# Fitting an antibody to a charged surface on Nse1

This site on Nse1 (non-structural maintenance of chromosomes element 1) from *Schizosaccharomyces pombe* mixes acidic and basic side chains with leucines, cysteines and histidines. An antibody Fv must cover the nonpolar patches while compensating any charges it removes from water. All structures and binding outcomes here are computed, and none of these antibodies has been made or assayed.

Target sequence: MEKERQDGLSDKHKFILQYIMCRTAGVDNEQVRELVQEQYGETATVEDVINELNNSLHNFDFKIKRVQDQLDGRLTLHFQNLSGDPVSQMATPYPPVQIELMRKIIEWIMKCDDYQYSLTTLQIQKLSRKEMGLAPSVIESHLHTFERDGWLRQREGIWTFTNHALAELDAYLHNEYESNLYECNACREIVIAGYVCDCGYCLHVYCCKHLAHVNCINCNTPWANATVIGRW

Starting Fv: VH: QVQLQQSGPRLVRPSQTLSLTCAISGDSVSDDSYAWSWIRQSPSRGLEWLGRTYYRRKWYNDYAVSVKSRITVNPDTSRNQFTLQLNSVTPEDTALYYCARDQGIDAAFLYYFDYWGQGTLVTVSS VL: QSALTQPASVSGSPGQSITISCTGTSSDVGGYNFVSWYQQHPDKAPKVLLYEVSNRPSGVSSRFSGSKSGNTASLTISGLQAEDQADYHCSSYTTSSTYVFGGGTKLTVL

A model of the two together, with the target as the first chain:
């Protein structure tokens, strides 16, 4: 009998929840789909199971969030604590200096010039020396730690938020950096890789590709002429 | 299990406001994984999506072009329900009105209606 | 008047397969994979059969399948049964943050 008399969740639901919780940097939706099908049968959907979990988790200020990659549209699932200070919760295992560096990196990314929403290693080193007095070798060590733990990602020395960080920081970024944010008009999520039309209509790279016509639906200007957000 | 329970008048006079309510059980109107839609059905037009309301850090609305100037969809978090108001109705607004839960605001872009109310037939006539 | 075109009716005998078409434009069916299908029995609300062209929600029989080619999506019902007699509606999401529906297809099981 799969049904247990507990907090309204079956043992199978609790197994799925534990699987997601143990993968703090997020878990691929397809991996969870396979697990759901193993536990519930071939016709079961991830969407139904996640919705049932979230109905129970809501009372405890927790949520499982589905996050779409802004470039390729790949879905990942992230367990979130909706209470408290997101930056402190992200950085709980870190010494105070690393917590402060994380707060500064967030600020520097959000306040980048020219819609970049990313920083080079050199930029981070220069800013951290100027504002925190940290040596370049110390920064390289901290950036490796943030990358390993799934908070930042880099490509060719260009650093930005992971999907996990965006999910965890969502409320913080909206509260502290409202004037520096772009939100996608298709899905209402923060844009750090996308396009913004002169009229202000904004889309993720994937949303533009997946939904897009040649022209902006708000002003009919070609998307080819839009300002690029992020470095991707 | 999610259920949508509809209520509202069956008869509305031309030029007046049509007002319908959809009460939600098993979910919250402020659940930021879903939107809450109104859809109507008539013999001449078939199914016709009218609009939706949803919460993503704040409340948003999307409305069909054909009714955008006359429609308002509002949430009521205290009663866990949402309402349709359609102003200045004509006999062409006579239809069977449904509320439905809308999957179309999740990052997954699922764009379908998984739970529907039972429908309310509204007649607009003198 | 409906944005998506469906045949008004189709018929089939028990055990056969039938296909219902839904034709739109490059701005909806042709440009996106946001097609869904609904079954509606008399005096009942619609019930979703497929979303994203071919995906089945929990509880929907594998006899229902979907595909898309160009501007036309198709619902195929295999192993036709008497309870499949109903109206069938397609819909698509559009770039205007709206939904459009087909005119509906009445399926008669002979």
């Amino acid at each position: 009998m799969e049904k247990e008399r507990q907090d309204g969740l079956s043992d199978k639901h609790k197994f799925i929840l534990q699987y997601i919780m143990c993968r703090t940097a997020g878990v691929d939706n397809e991996q969870v789909r396979e697990l759901v099908q193993e536990q519930y049968g071939e016709t079961a959907t991830v969407e139904d199971v996640i919705n049932e979990l979230n109905n129970s988790l809501h009372n405890f200020d927790f949520k499982i969030k589905r996050v779409q990659d802004q470039l390729d549209g790949r879905l990942t699932l992230h367990f979130q604590n909706l209470s408290g200070d997101p930056v402190s919760q992200m950085a709980t295992p870190y010494p105070p200096v690393q917590i402060e560096l994380m707060r500064k990196i967030i600020e520097w990314i959000m306040k980048c010039d020219d819609y970049q929403y990313s920083l080079t290693t050199l930029q981070i080193q220069k800013l951290s020396r100027k504002e925190m007095g940290l040596a370049p070798s110390v920064i390289e060590s901290h950036l490796h730690t943030f990358e390993r733990d799934g908070w930042l990602r880099q490509r060719e020395g260009i650093w930005t938020f992971t999907n996990h960080a965006l999910a965890e920081l969502d409320a913080y970024l909206h509260n502290e950096y409202e004037s520096n944010l772009y939100e996608c008009n298709a899905c209402r999520e923060i844009v750090i890789a996308g396009y913004v039309c002169d009229c202000g209509y904004c889309l993720h790279v994937y949303c533009c590709k997946h939904l897009a016509h040649v022209n902006c639906i708000n002003c009919n200007t070609p998307w080819a002429n839009a300002t690029v957000i992020g470095r991707w | 299990q999610v259920q949508l329970q509809q209520s509202g008048p069956r008869l509305v006079r031309p030029s007046q406001t049509l007002s319908l309510t959809c009460a939600i059980s098993g979910d919250s109107v402020s659940d930021d994984s879903y939107a809450w839609s109104w859809i109507r059905q008539s013999p001449s037009r078939g199914l016709e999506w009218l609009g939706r309301t949803y919460y993503r850090r704040k409340w948003y609305n999307d409305y069909a072009v054909s009714v955008k100037s006359r429609i308002t969809v509002n949430p009521d978090t205290s009663r866990n329900q949402f309402t349709l108001q359609l102003n200045s109705v004509t006999p062409e607004d006579t239809a069977l009105y449904y509320c439905a839960r809308d999957q179309g605001i999740d990052a997954a872009f699922l764009y379908y209606f998984d739970y529907w109310g039972q429908g309310t037939l509204v007649t607009v006539s003198s | 008047q409906s944005a998506l075109t469906q045949p008004a009716s189709v018929s089939g005998s028990p055990g056969q397969s039938i296909t219902i078409s839904c034709t739109g434009t490059s701005s909806d069916v042709g440009g996106y994979n946001f097609v869904s299908w609904y079954q509606q029995h008399p005096d009942k609300a619609p019930k979703v059969l497929l979303y994203e062209v071919s995906n089945r929600p929990s509880g929907v029989s594998s006899r229902f399948s979907g595909s898309k080619s160009g501007n036309t999506a198709s619902l195929t019902i295999s192993g036709l049964q008497a309870e499949d007699q109903a109206d069938y509606h397609c819909s698509s999401y559009t770039t205007s943050s709206t939904y459009v529906f087909g005119g509906g297809t009445k399926l008669t099981v002979l």

Numbering is sequential along each chain. Antibody residues are marked VH or VL, and unmarked residues belong to Nse1.

Initially, salt bridges join VH Asp32 to Lys63, VH Arg56 to Glu189, VH Arg57 to Asp170 and Glu183, and VH Asp106 to Arg66. VH Phe109, VL Tyr32 and VL Phe34 supply aromatic packing.

## 1. VH Gly26His and VH Gln103Leu

Neither original residue makes lasting contact with Nse1. What happens when histidine and leucine replace them?

The mutant probably underperforms in silico, leaving the starting design as the current lead. Neither new side chain engages the target. Elsewhere, VH Tyr54 loses its hydrogen bond to Arg188 while other contacts form, so there is no clear explanation.

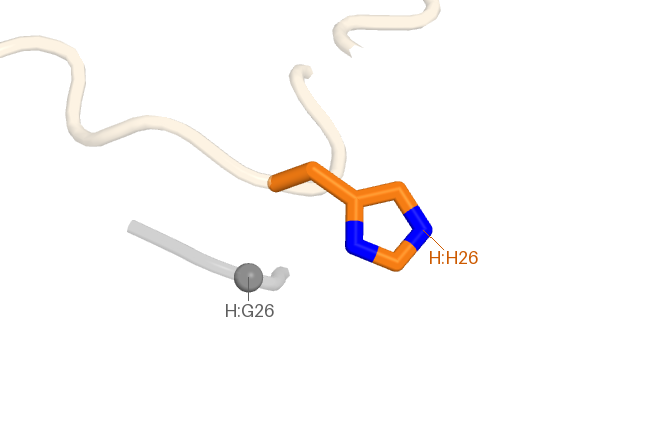
VH Gly26His is shown with the old residue gray and the new orange; target residues, blue in other close-ups, are too distant to appear. Here and below, any dashes link polar atoms that lie close in one sampled model; the text follows the consensus of the predictions, so the two can differ.

## 2. VH Ser28Arg and VH Asn61Asp

These residues, in CDR-H1 and CDR-H2 respectively, also lack steady target partners. Does giving each a charge matter?

The pair comes out ahead in the prediction and is carried forward. VH Arg28 lies against His58, while VH Asp61 finds no partner. Arginine's longer reach plausibly helps, although neither substitution is tested alone.

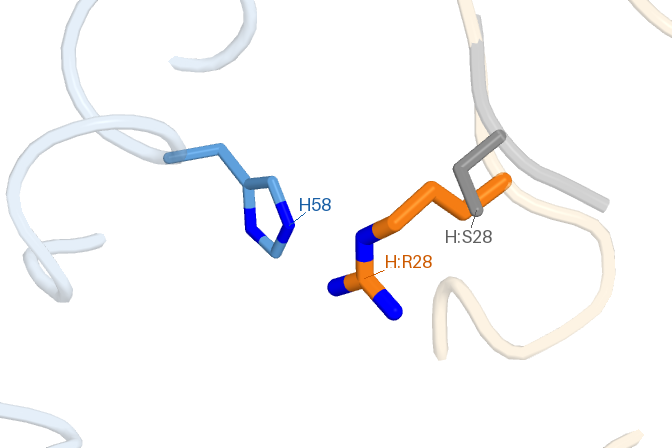
VH Ser28Arg is shown with target His58.

## 3. VH Tyr60Trp and VL Thr95Ser

In the current lead, VH Tyr60 in CDR-H2 rests on Arg188, and VL Thr95 in CDR-L3 grazes Ile217. How do a larger ring and a smaller alcohol fare?

They probably come out behind in the prediction and are dropped. VH Trp60 still meets Arg188, and VL Ser95 contacts Leu211 and hydrogen-bonds to His213. Despite further gains, lost packing by VH Arg56, VH Ala107 and VH Phe109 may tip the balance.

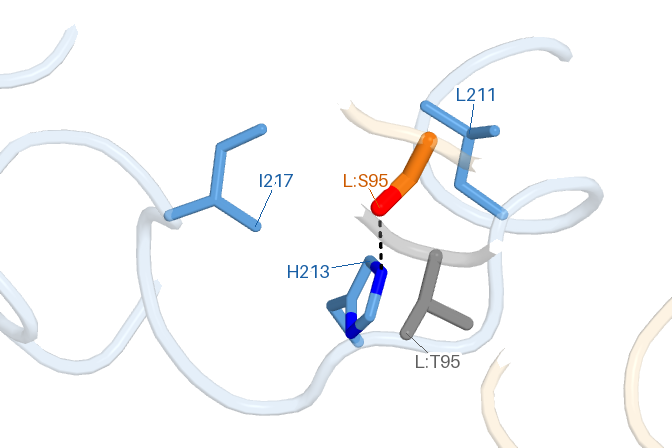
VL Thr95Ser is shown with target Leu211, His213 and Ile217.

## 4. VH Ser33Tyr

VH Ser33 in CDR-H1 has no stable hold on Nse1. What does an aromatic ring do here?

This mutant outperforms the current lead in silico and replaces it. VH Tyr33 packs against Glu47 and Arg66, probably covering side-chain carbons that serine cannot reach. The gain belongs to this single substitution, and comes despite the loss of the salt bridge between VH Arg56 and Glu189.

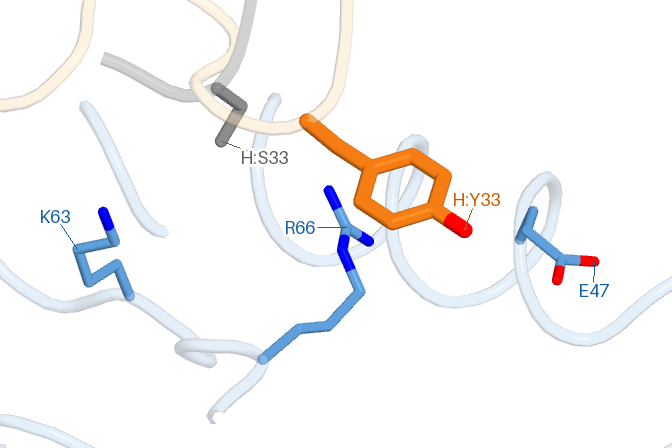
VH Ser33Tyr is shown with target Glu47, Lys63 and Arg66.

## 5. VH Ala107Pro and VL Arg56Lys

VH Ala107 in CDR-H3 brushes Gln68 and Leu75, while VL Arg56 in CDR-L2 has no regular partner. What follows from stiffening one position and exchanging basic residues at the other?

The prediction is about level, and neither substitution is kept. The Fv shifts on the target, but VH Pro107 only skims Arg66 and Gln68, as VL Lys56 does Thr43 and Thr45. Such light contacts may add little.

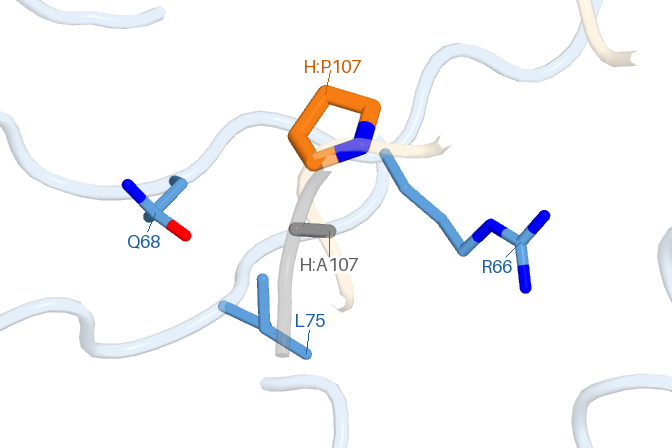
VH Ala107Pro is shown with target Arg66, Gln68 and Leu75.

## 6. VH Ala108Ser and VL Arg56Lys

VH Ala108 in CDR-H3 just reaches Gln68. What if it gains a hydroxyl while the unengaged VL Arg56 again becomes lysine?

Little changes in silico, so the current lead stands. The serine touches Gln68 just as lightly, and the lysine has no steady contact. The hydroxyl apparently finds no hydrogen-bond partner on Nse1.

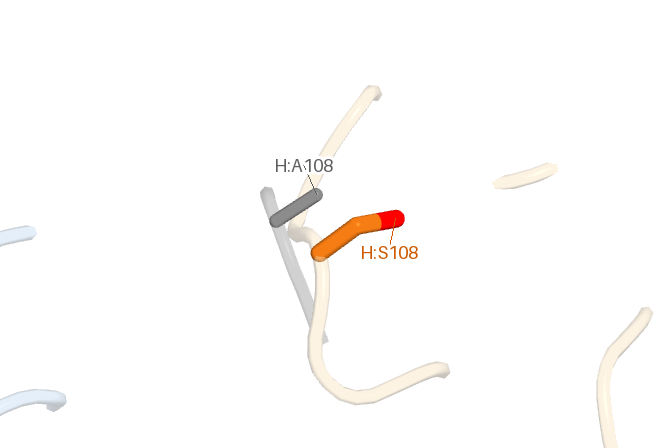
VH Ala108Ser is shown, with no target residue near enough to draw.

## 7. VH Tyr33Glu, VH Asp106Val and VH Ala107Gly

VH Tyr33 lies against Glu47 and Arg66. In CDR-H3, VH Asp106 now lacks a steady partner, and VH Ala107 grazes Gln68 and Leu75. How does replacing all three turn out?

The mutant slightly underperforms in silico and is set aside. VH Glu33 forms a salt bridge with Arg66, VH Val106 brushes Cys187, and VH Gly107 keeps alanine's faint contacts. The ion pair may not repay the lost ring packing, and glycine may loosen the loop.

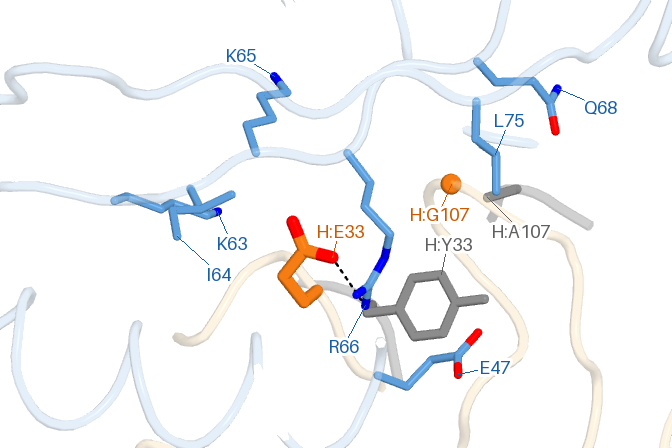
VH Tyr33Glu and VH Ala107Gly are shown with target residues including Glu47, Arg66, Gln68 and Leu75.

## 8. VH Tyr33Ser, VH Arg57Ser and VH Asp106Thr

VH Arg57 in CDR-H2 pairs with Glu183 and both packs against and hydrogen-bonds to His174. VH Tyr33 covers Glu47 and Arg66, while VH Asp106 is unengaged. What happens with small hydroxyl side chains at all three?

The combination comes out behind in the prediction and is discarded. VH Ser33 scarcely reaches Arg66, and VH Thr106 has no partner. VH Ser57 touches His174 and hydrogen-bonds to Asp170, but cannot form a salt bridge. Losing the ring and losing the positive charge probably both contribute.

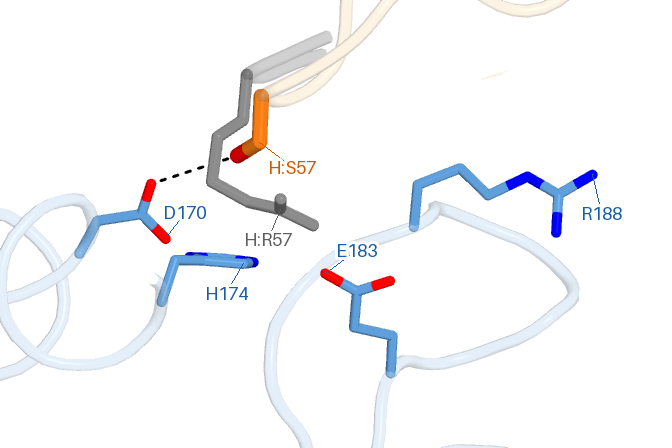
VH Arg57Ser is shown with target Asp170, His174, Glu183 and Arg188.

## 9. VH Ala107Tyr

VH Ala107 makes only glancing contact with Gln68 and Leu75. What does a much larger side chain change?

The result is a near tie in silico, and alanine stays. VH Tyr107 packs against Arg66, Val67, Gln68, Leu75 and Cys187, and hydrogen-bonds to the backbone of Val67 and Gln68. However, VH Phe109 loses Cys207 and His210, and VL Thr95 loses His213. Gains on one patch seem to be offset on another.

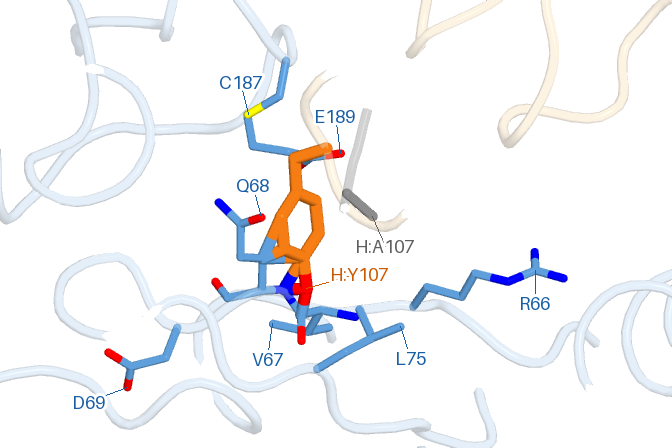
VH Ala107Tyr is shown with target residues including Arg66, Val67, Gln68, Leu75 and Cys187.

## 10. VH Asp31Ser, VH Asp106Ala and VH Ala107Pro

VH Asp31 in CDR-H1 skims Asn51, VH Asp106 has no lasting contact, and VH Ala107 brushes Gln68 and Leu75. What comes of removing two acids and adding proline?

In the prediction this mutant comes out ahead, becoming the current lead. VH Ala106 settles against Cys187 and VH Pro107 against Gln68 and Leu75. VH Ser31 still only skims Asn51, which VH Tyr34 now packs against. Since mutant 5 contains the same proline without a gain, its fit may depend on a small, uncharged neighbour, but no substitution can take sole credit.

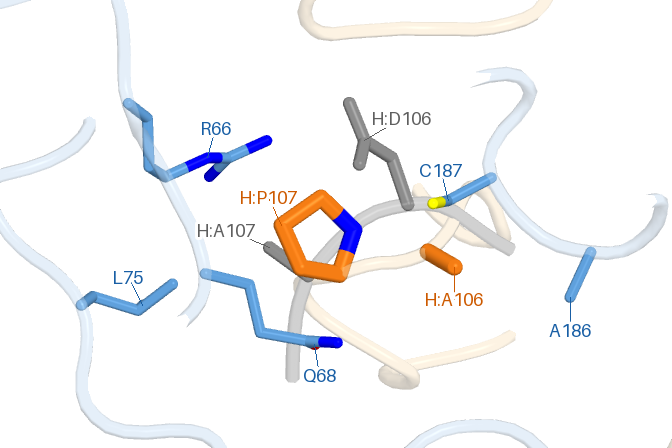
VH Ala107Pro and VH Asp106Ala are shown with target Arg66, Gln68, Leu75, Ala186 and Cys187.

## 11. VH Ser31Asp, VH Tyr33Ser and VH Pro107Ala

VH Ser31 grazes Asn51, VH Tyr33 now rests on Ile50 and Arg66, and VH Pro107 sits against Gln68 and Leu75. How does restoring their starting residues compare?

The reversion underperforms in silico and is not adopted. VH Asp31 grazes Asn51, VH Ser33 loses touch with Nse1, and VH Ala107 hardly reaches Gln68. Reduced packing in two loops is the likely cause.

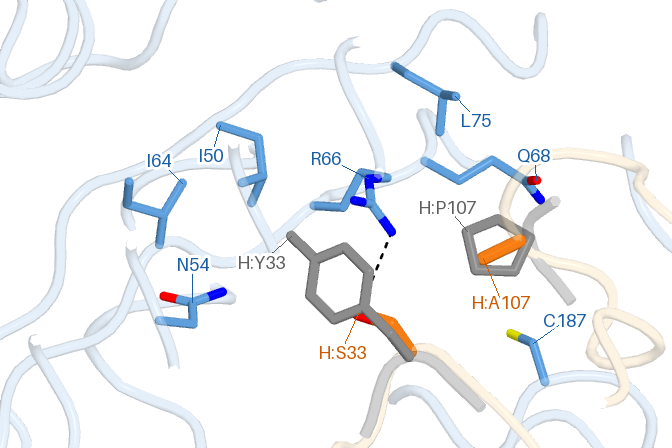
VH Tyr33Ser and VH Pro107Ala are shown with target residues including Ile50, Arg66, Gln68 and Leu75.

## 12. VH Arg57Thr

VH Arg57 now forms salt bridges with Asp170, Glu183 and Glu189 and hydrogen-bonds to His174, but sits near the positive Lys65. How does a neutral residue fare?

Threonine comes out behind in the prediction, so arginine remains. Of the old contacts, VH Thr57 keeps only packing against His174. This lone substitution suggests that pairing with the acidic cluster outweighs repulsion from Lys65, consistent with mutant 8.

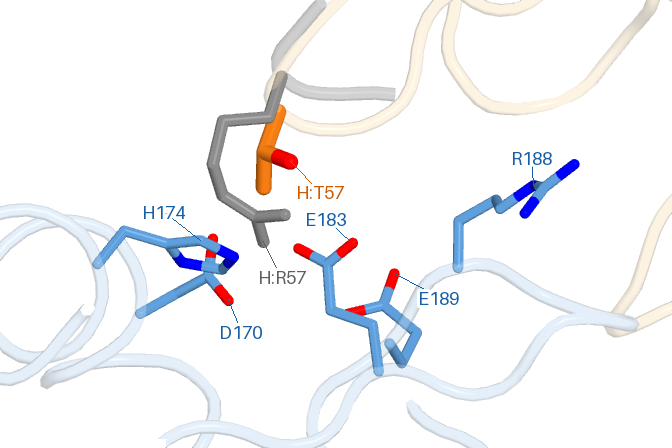
VH Arg57Thr is shown with target Asp170, His174, Glu183, Arg188 and Glu189.

## 13. VH Gln103Arg and VL Arg56Lys

Neither VH Gln103 in CDR-H3 nor VL Arg56 steadily contacts Nse1. What is the effect of this pair, which adds one positive charge?

It runs roughly even with the current lead in silico and is not retained. VH Arg103 forms a salt bridge with Asp48, while VL Lys56 stays unengaged. VH Arg57 loses both its Glu189 bridge and its proximity to Lys65, so the electrostatic changes may cancel.

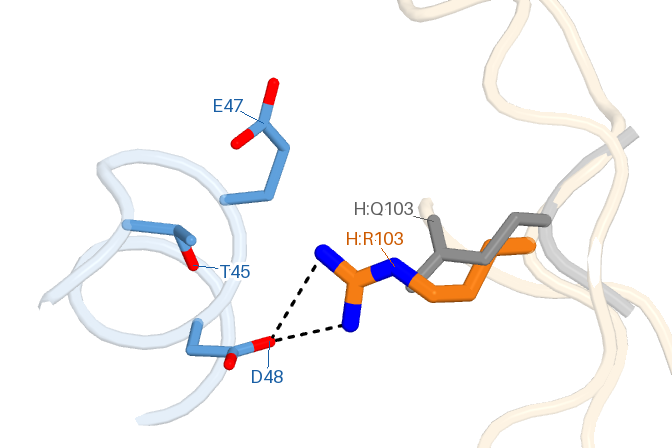
VH Gln103Arg is shown with target Thr45, Glu47 and Asp48.

## 14. VH Arg56Phe and VH Tyr60Leu

Both CDR-H2 residues lie against Arg188, and VH Arg56 is also near the like-charged Arg66. What happens when both become nonpolar?

The mutant falls far behind in the prediction and is rejected. VH Phe56 packs against Arg188 and Glu189, but VH Leu60 scarcely meets Arg188. Leu211 also loses its packing with VH Phe109 and its backbone hydrogen bond with VL Tyr32. Disturbing two patches may explain the large drop, though the substitutions' effects cannot be separated.

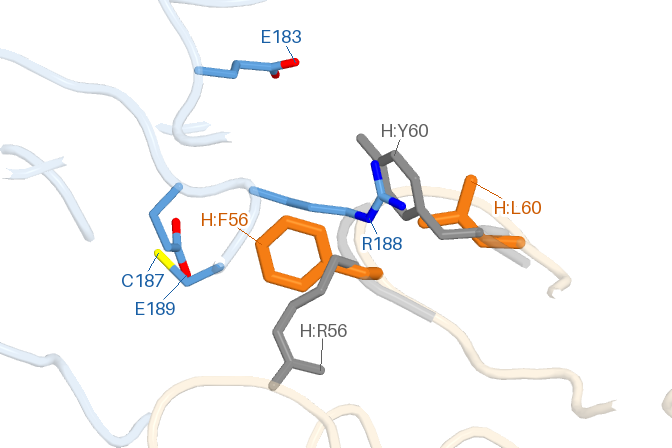
VH Arg56Phe and VH Tyr60Leu are shown with target Glu183, Cys187, Arg188 and Glu189.

## What Nse1 asks of a binder

Mutant 10 is the best design overall, combining Ser28Arg, Asp31Ser, Ser33Tyr, Asn61Asp, Asp106Ala and Ala107Pro, all in VH. It far outperforms the start in silico, with a moderately confident predicted interface.

Final Fv: VH: QVQLQQSGPRLVRPSQTLSLTCAISGDRVSSDYYAWSWIRQSPSRGLEWLGRTYYRRKWYDDYAVSVKSRITVNPDTSRNQFTLQLNSVTPEDTALYYCARDQGIAPAFLYYFDYWGQGTLVTVSS VL: QSALTQPASVSGSPGQSITISCTGTSSDVGGYNFVSWYQQHPDKAPKVLLYEVSNRPSGVSSRFSGSKSGNTASLTISGLQAEDQADYHCSSYTTSSTYVFGGGTKLTVL

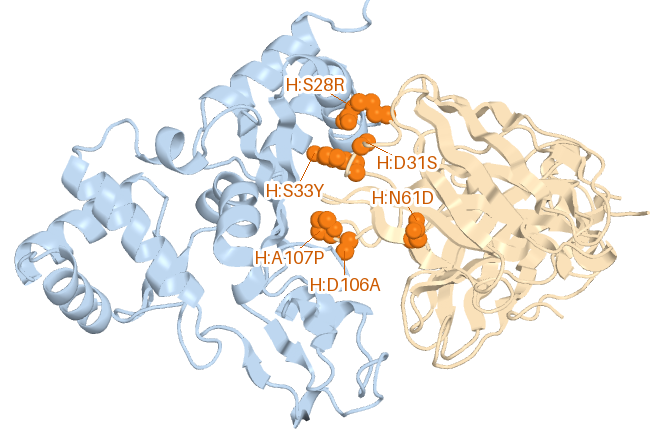
The final complex shows Nse1 in pale blue and the Fv in pale orange, with side chains that differ from the start as orange spheres.

The predictions most directly favor tyrosine at VH 33, against Ile50 and Arg66, and arginine at VH 57, among Asp170, Glu183 and Glu189. From combined substitutions, they also favor a long arginine at VH 28 beside His58, compact alanine and proline at VH 106 and VH 107 against Cys187, Gln68 and Leu75, and keeping VH Arg56 and VH Tyr60 on Arg188.

VH Asp32 pairs with Lys63, and the rings of VH Phe109, VL Tyr32 and VL Phe34 gather around Leu211, although no mutant varies these positions.

The predictions disfavor small polar residues at VH 33 or VH 57, and especially VH Phe56 combined with VH Leu60. Added bulk or an extra salt bridge brings little predicted benefit when existing contacts are lost in exchange.